# Side-chain changes in a minibinder designed against a HIT family protein

The target is a HIT family protein, with the sequence: MASIFTKIVQGEIPCHKIAENDNYFAFLDINPLTEGHTLVIPKKEVDYMFDLDDELLAGLHVFAKKVARALQKAVPCVRVGSCVMGLEVPHAHLHLIPFQMMSDMSFTNPKLNLTQDQLAEIAAKVRNHLDQ

The starting minibinder has the sequence: GLTLEEFEEIFDVMVEFYKAYFEDPSAVREEAFEYFRSMGLSEEEIEELYAKIEGGMLYLIFNKYPKLEREDLAERRARQ

Folding the sequences together gives this model.
């Protein structure tokens, strides 16, 4: 049974895609903590991040660095924070969260209510910075 | 409770709705409002109902289905 993130990678569930290569996929979180909150995932379906083999785990973070640098240029923020949670979706994912103060990083915060057009605009801005 | 397999048919229907919603959320909203107006609901009643439909769809796809996935994985592991 494919996870919802595998279904997103396969195009069965639509998403606001940021970046993709043979092994990794990045897209906007539809329930974001902050503007630009992004999920970076391996295409290989493994539940727990720290069950990934070393090469796949390391490559995920190198790929995420490219996305985080684009986020920093595209979205107003002091830093791009990162964390691994993984309690809900059984597919390893790294959160990249543009933030301005420590309290922005709390998952107990209410999520932003962004429209599909707003999310699409954010994704386009981030993609424009991926080559820089 | 409801198993992943029992939920799958409902999930497929909701994903089809979500695809339409993702592509043109204003059109989906307008169609829903026209339908509910024909049933005699006021604009305020329709806004409240539609918000619940939107929230319910997102919850079932992005929260409920993954929860059932995790329960299914735990059940399979217990059988090994």
């Amino acid at each position: 049974m494919a996870s919802i993130f595998t279904k997103i990678v396969q195009g069965e569930i639509p998403c606001h895609k940021i970046a993709e290569n043979d092994n990794y996929f990045a897209f906007l979180d539809i329930n974001p903590l902050t503007e630009g909150h992004t999920l970076v995932i391996p295409k290989k379906e493994v539940d727990y991040m720290f069950d990934l083999d070393d090469e796949l785990l390391a490559g995920l973070h190198v790929f995420a660095k490219k996305v985080a640098r684009a986020l920093q240029k595209a979205v107003p923020c002091v830093r791009v924070g990162s964390c691994v949670m993984g309690l809900e979706v059984p597919h390893a994912h790294l959160h990249l969260i543009p933030f301005q103060m420590m309290s922005d990083m709390s998952f107990t915060n209410p999520k932003l209510n962004l429209t599909q057009d707003q999310l699409a605009e954010i994704a386009a801005k981030v993609r424009n910075h991926l080559d820089q | 409770g409801l198993t992943l397999e029992e939920f799958e048919e409902i999930f497929d229907v909701m994903v089809e709705f979500y695809k339409a919603y993702f592509e043109d959320p204003s059109a989906v909203r307008e169609e829903a409002f026209e339908y509910f107006r024909s049933m005699g609901l006021s604009e305020e009643e329709i806004e409240e109902l539609y918000a619940k439909i939107e929230g319910g769809m997102l919850y079932l796809i992005f929260n409920k289905y993954p929860k059932l996935e995790r329960e299914d994985l735990a059940e399979r592991r217990a059988r090994q």

All structures and outcomes described here are computed predictions, and none has been measured experimentally.

1. The first candidate makes the change F11L in the binder's first helix, and is predicted to diminish binding relative to the starting design, which remains the template (the best design so far). F11 rests against the target's I4 and K7, whereas leucine keeps no lasting contact, probably because it lacks the ring's reach. New hydrogen bonds from binder Y65 and E69 to the target backbone do not make up the difference.

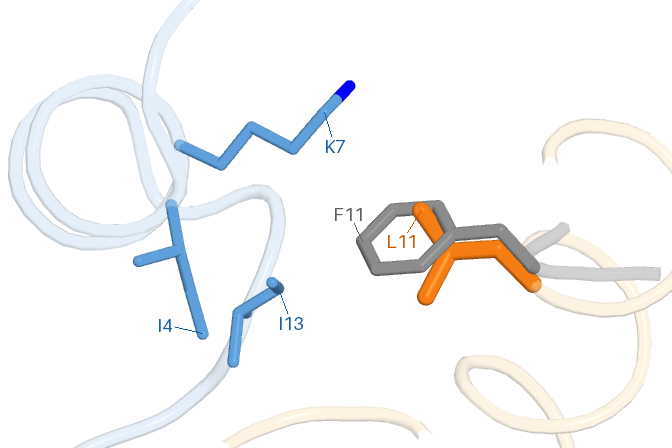
The F11L change beside target I4, K7 and I13, with the old side chain in gray, the new one in orange and the target's residues in blue. The close-ups each come from a single predicted structure, whose polar contacts are dashed; the discussion ignores those that don't recur across predictions.

2. With I61V, in the third helix, the candidate underperforms badly in silico. I61 only grazes the target's I4 and I13, and valine grazes I4 alone. Binder K19 gains contact with target E12, but binder F11 and Y65 both lose their packing against target I4. The missing methyl group may therefore matter mainly as support for the surrounding hydrophobic cluster.

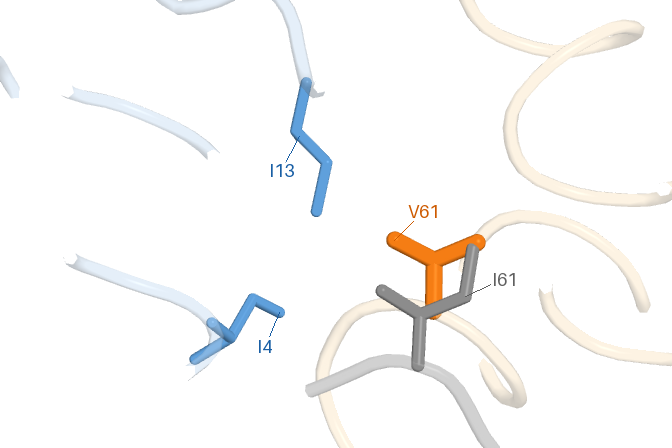
The I61V change with target I4 and I13.

3. Together, Y18M and P66I are predicted to diminish binding sharply. The Y18 ring covers the target's I13, P14 and I30, while methionine merely brushes P14 and Q116. Isoleucine at 66 keeps the proline's contacts with target I4 and V89 and adds E88. Elsewhere, binder L4, E8 and F11 lose contacts, and binder E54 approaches the like-charged target D117. Losing the ring is a plausible cause, but neither change is tested alone.

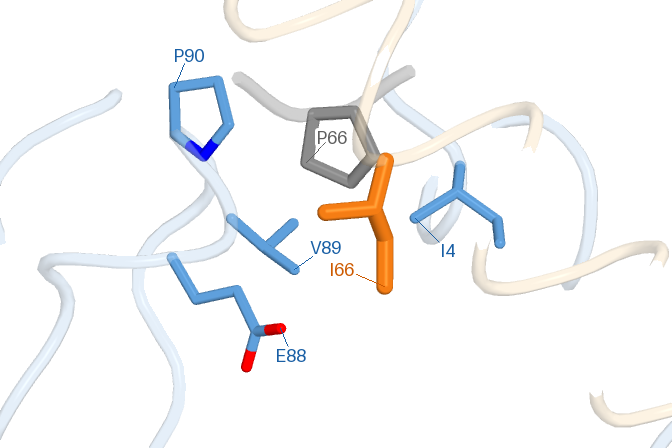
The P66I change among target I4, E88, V89 and P90.

4. A candidate combining F11L and R70H underperforms by a wide margin in silico. It cannot be placed reliably on the target, so its contacts are unknown. In the template, R70 forms a salt bridge with target D47, hydrogen bonds to the backbone of G86 and L87, and lies against P90. Since F11L alone does less harm, the shorter, mostly uncharged histidine probably adds to the loss.

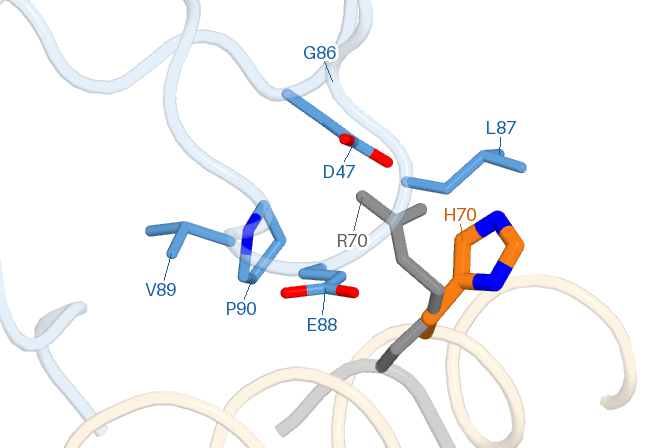
The R70H change near target D47 and the stretch from G86 to P90.

5. The pair K19Y and E69L is predicted to diminish binding greatly. In the template, K19 lies against the target's P14, and E69 against its S3 and P90. The candidate has no dependable modelled position on the target, and this result alone cannot show which change is responsible.

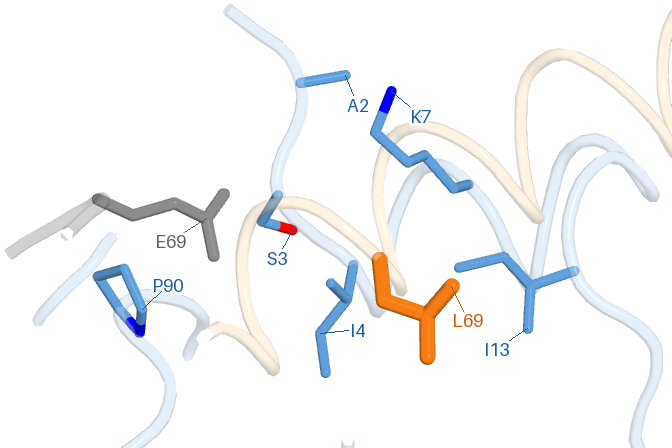
The E69L change, with the candidate laid onto the template's pose, near target A2, S3, I4 and P90.

6. L4I leaves predicted binding essentially unchanged. Binder L4 touches the target's M1, and the isoleucine has no persistent partner. Binder E8 also leaves M1 and F11 leaves target I4, while binder Y65 and E69 gain contacts with the target's first two residues, and E69 nears the like-charged target E45. The contact made by L4 appears dispensable, and the template is kept.

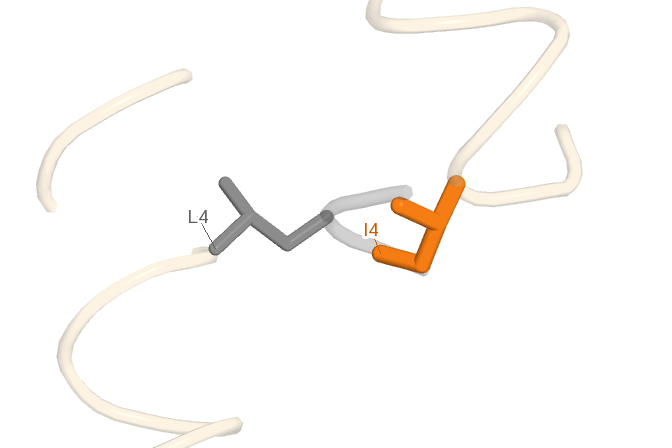
The L4I change, with the old binder laid onto the new pose and no target residue close enough to be drawn.

7. On its own, E69L outperforms the template in silico. Leucine retains the glutamate's contacts with target S3 and P90 and adds M1, while binder Y65 gains a hydrogen bond to the backbone of target A2. A nonpolar side chain probably suits the methionine and proline better than a carboxylate does. The result also points to K19Y, alone or in combination, as the problem in candidate 5. This candidate becomes the template.

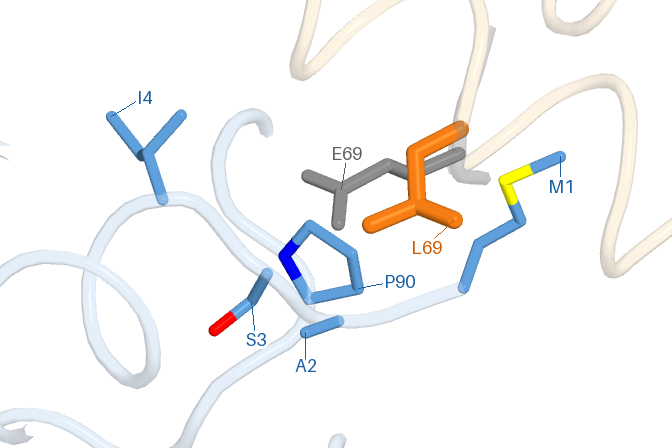
The E69L change with target M1, A2, S3, I4 and P90.

8. Predicted binding is greatly diminished by R70W. Tryptophan still lies against the target's L87 and P90, as arginine does in this template, but the salt bridge to D47 and the hydrogen bonds to the G86 and L87 backbone disappear. Binder F22 also loses touch with target Q116. Bulk seems a poor substitute for a charged group that can donate several hydrogen bonds.

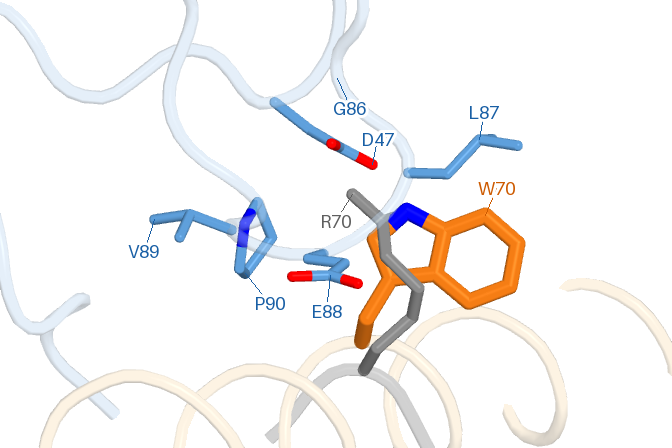
The R70W change beside target D47, G86, L87 and P90.

9. A candidate carrying L4M and E8R performs about as well as the template in silico and is not retained. Both original residues touch the target's M1. Methionine preserves that contact, arginine does not hold it, and binder F11 slips off target I4. This end of the first helix appears tolerant.

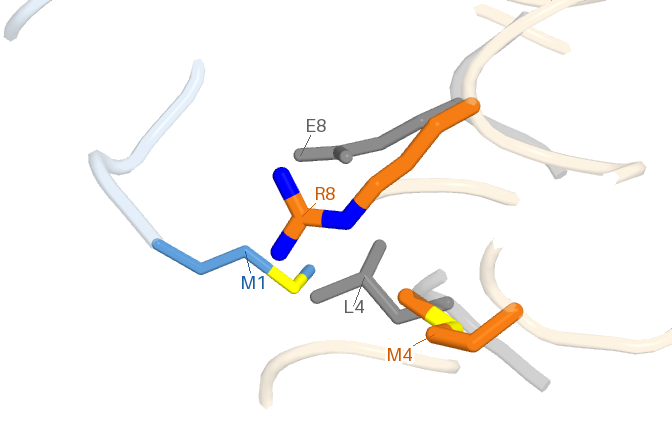
The L4M and E8R changes near target M1.

10. E8R alone also has little effect on predicted binding, and the template stands. Here the arginine lies against target M1, just as the glutamate does. Indifference to a reversal of charge suggests that the contact relies on the hydrocarbon stem that both side chains share.

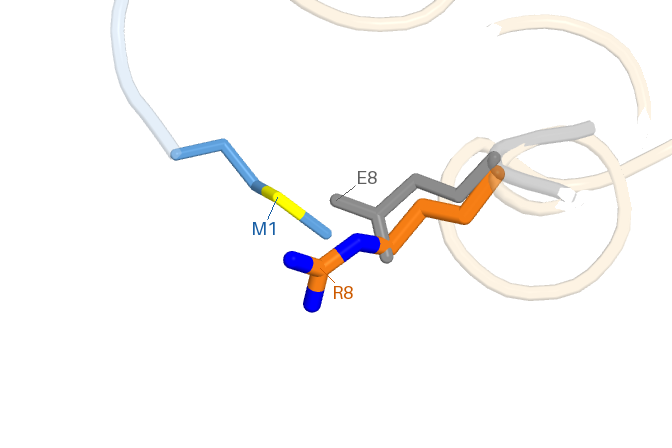
The E8R change next to target M1.

11. As a single change, R70H underperforms severely in silico. As with candidate 4, no trustworthy arrangement of the complex emerges, which shows that histidine causes this even with F11 intact. It is probably too short and too weakly charged to reach both target D47 and the backbone of G86 and L87 as arginine does.

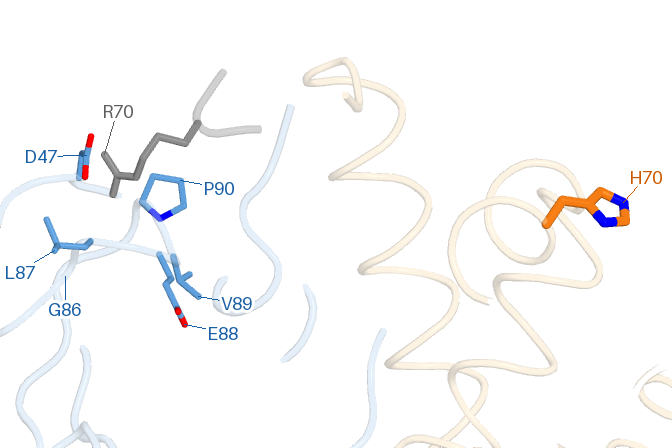
The R70H change, with the candidate laid onto the template's pose, near target D47, G86, L87 and P90.

12. The changes F11I and K19N are together predicted to diminish binding. Isoleucine, like leucine before it, loses the phenylalanine's hold on target I4 and K7. Asparagine keeps the lysine's contact with target P14 and adds a hydrogen bond to the backbone of target E12. The resemblance to candidate 1 makes position 11 the likelier cause, although the two effects are not separated.

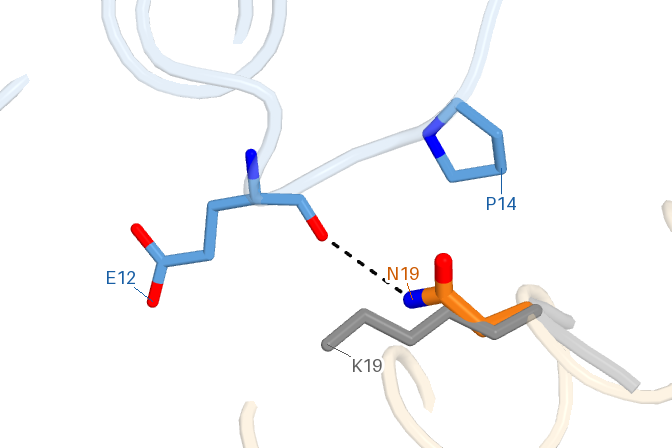
The K19N change with target E12 and P14.

13. Introducing L73R and R76Q is predicted to boost binding. L73 lies against the target's P90, whereas arginine forms a salt bridge with target E45 and a hydrogen bond to the backbone of target M1. Position 76 has no lasting contact with the target before or after. The new polar interactions are the more obvious explanation, but a contribution from R76Q cannot be excluded. Both changes join E69L in the template.

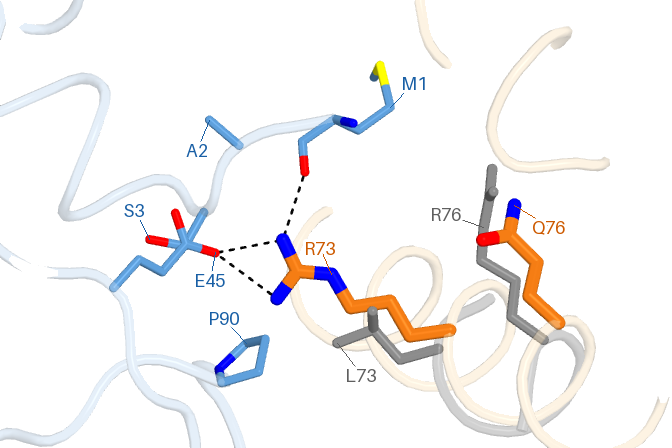
The L73R and R76Q changes, with target M1, E45 and P90.

14. The Y21R candidate underperforms markedly in silico. In the current template, Y21 rests against the target's Q116, and arginine finds no stable partner. A flat ring may offer the glutamine a surface that a flexible, charged chain cannot, though this lost contact hardly accounts for so large an effect.

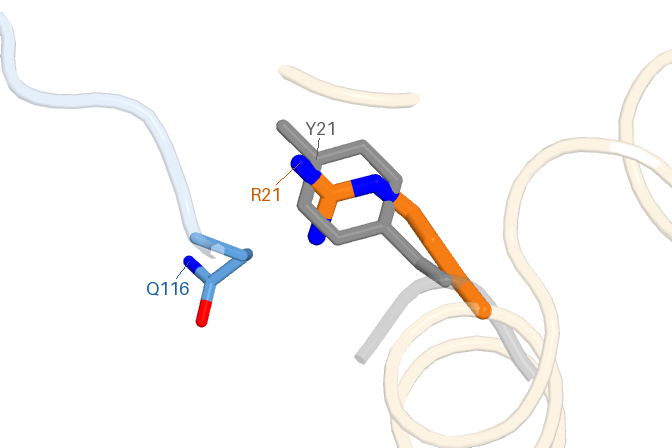
The Y21R change beside target Q116.

15. L58Q neither boosts nor diminishes predicted binding appreciably, and is not carried forward. Leucine only skims the target's I30, and glutamine skims the neighbouring N31 instead. With so little contact in either case, the position seems able to take a polar or a nonpolar side chain.

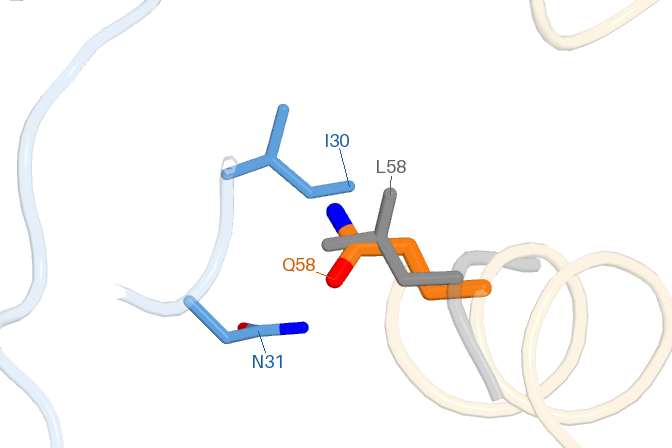
The L58Q change with target I30 and N31.

16. When E8F and R70Y are combined, predicted binding is heavily diminished. Phenylalanine keeps the contact with target M1, although binder L4 loses its own. Tyrosine stays against target P90 but gives up the arginine's bonds to D47, G86 and L87. Binder R77 now pairs with D47, and binder R73 bonds to the P90 backbone, without rescuing the candidate. E8F is not tested alone, but the other replacements of R70 make R70Y the likely cause.

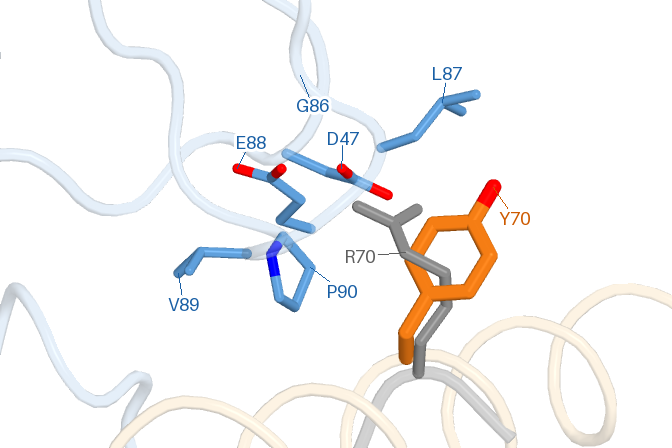
The R70Y change near target D47, G86, L87 and P90.

17. L69M underperforms the template in silico. Methionine keeps the leucine's contacts with target M1, S3 and P90 and adds A2, and binder R70 gains contacts with target L87 and V89. Binder Y65, however, loses its hydrogen bond to target A2 and its packing against target K7. The longer, more flexible chain may disturb this neighbour, offsetting whatever it gains.

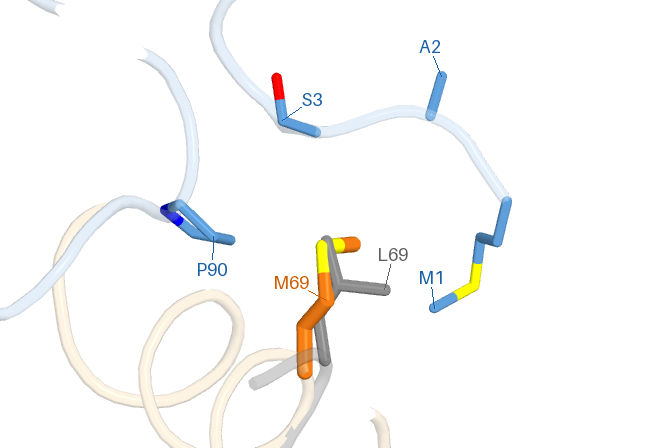
The L69M change among target M1, A2, S3 and P90.

18. L69A is predicted to diminish binding. Alanine touches only the target's M1, leaving S3 and P90. Binder Y65 and L68 pick up contacts with the target's first residues, but binder L4 loses its contact with M1 and R73 its hydrogen bond there. Taken with glutamate and methionine, this suggests that the site prefers a nonpolar side chain of leucine's size and shape.

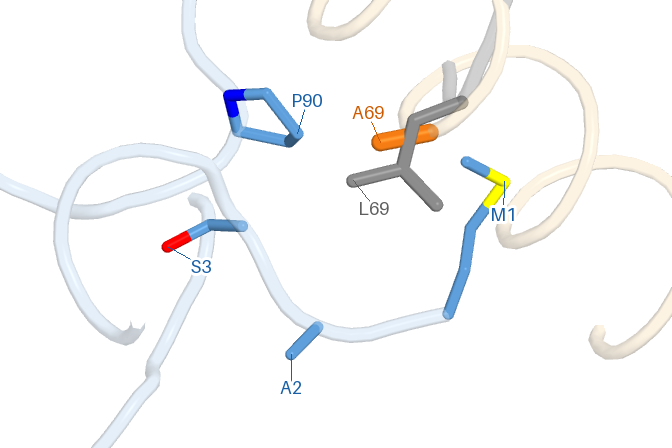
The L69A change with target M1, A2, S3 and P90.

19. With V15I and R73F, the candidate underperforms substantially in silico. Isoleucine touches target I13 as valine does, though binder F11 loses contact with target I4. Phenylalanine lies against target P90, as the original leucine did, and forfeits the arginine's bonds to target E45 and M1. That loss probably contributes, but crowding by the larger residue at 15 may do so too.

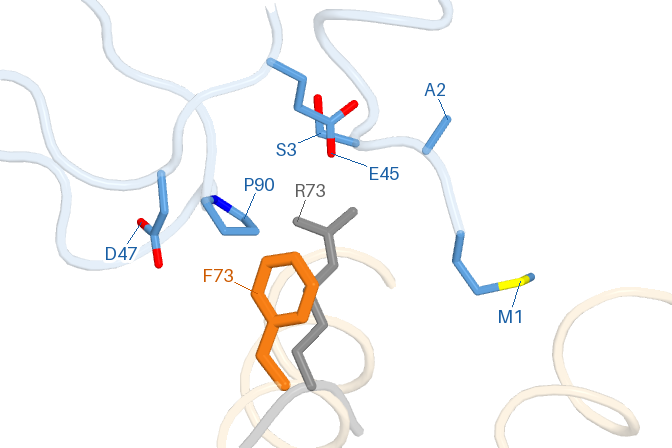
The R73F change near target M1, E45, D47 and P90.

The best design overall is candidate 13, which carries E69L, L73R and R76Q, outperforms the starting design in silico and has a confidently predicted interface. Its sequence is: GLTLEEFEEIFDVMVEFYKAYFEDPSAVREEAFEYFRSMGLSEEEIEELYAKIEGGMLYLIFNKYPKLLREDRAEQRARQ

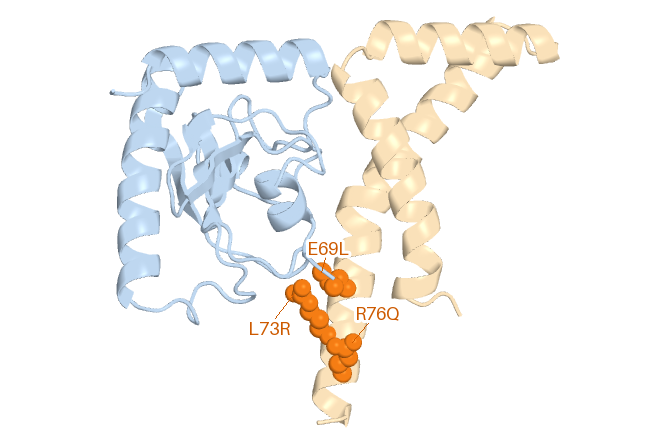
The final complex, with the target in pale blue, the binder in pale orange and the side chains that differ from the start as orange spheres.

The predictions favor a binder that combines nonpolar packing with well-placed positive charges. The clearest requirement is arginine at binder position 70, reaching the target's D47 and the backbone of G86 and L87; every candidate with an aromatic residue there fares far worse. A second arginine at 73, reaching target E45 and M1, also appears favorable, though it is only ever changed alongside another position. At 69, between target M1, S3 and P90, leucine is preferred to glutamate, methionine and alanine.

Along the target's I4, K7, I13, P14 and I30, the predictions favor keeping the aromatic ring of binder F11, probably that of Y18, and isoleucine at 61. Binder F62, Y65 and F22 also cover parts of this surface, but their importance is untested. Tyrosine is preferred to arginine at binder position 21, beside target Q116, while binder positions 4, 8 and 58 have some latitude. The changes to avoid are those that shrink the hydrophobic cluster, trade the interface arginines for rings or, on less direct evidence, place tyrosine at binder position 19.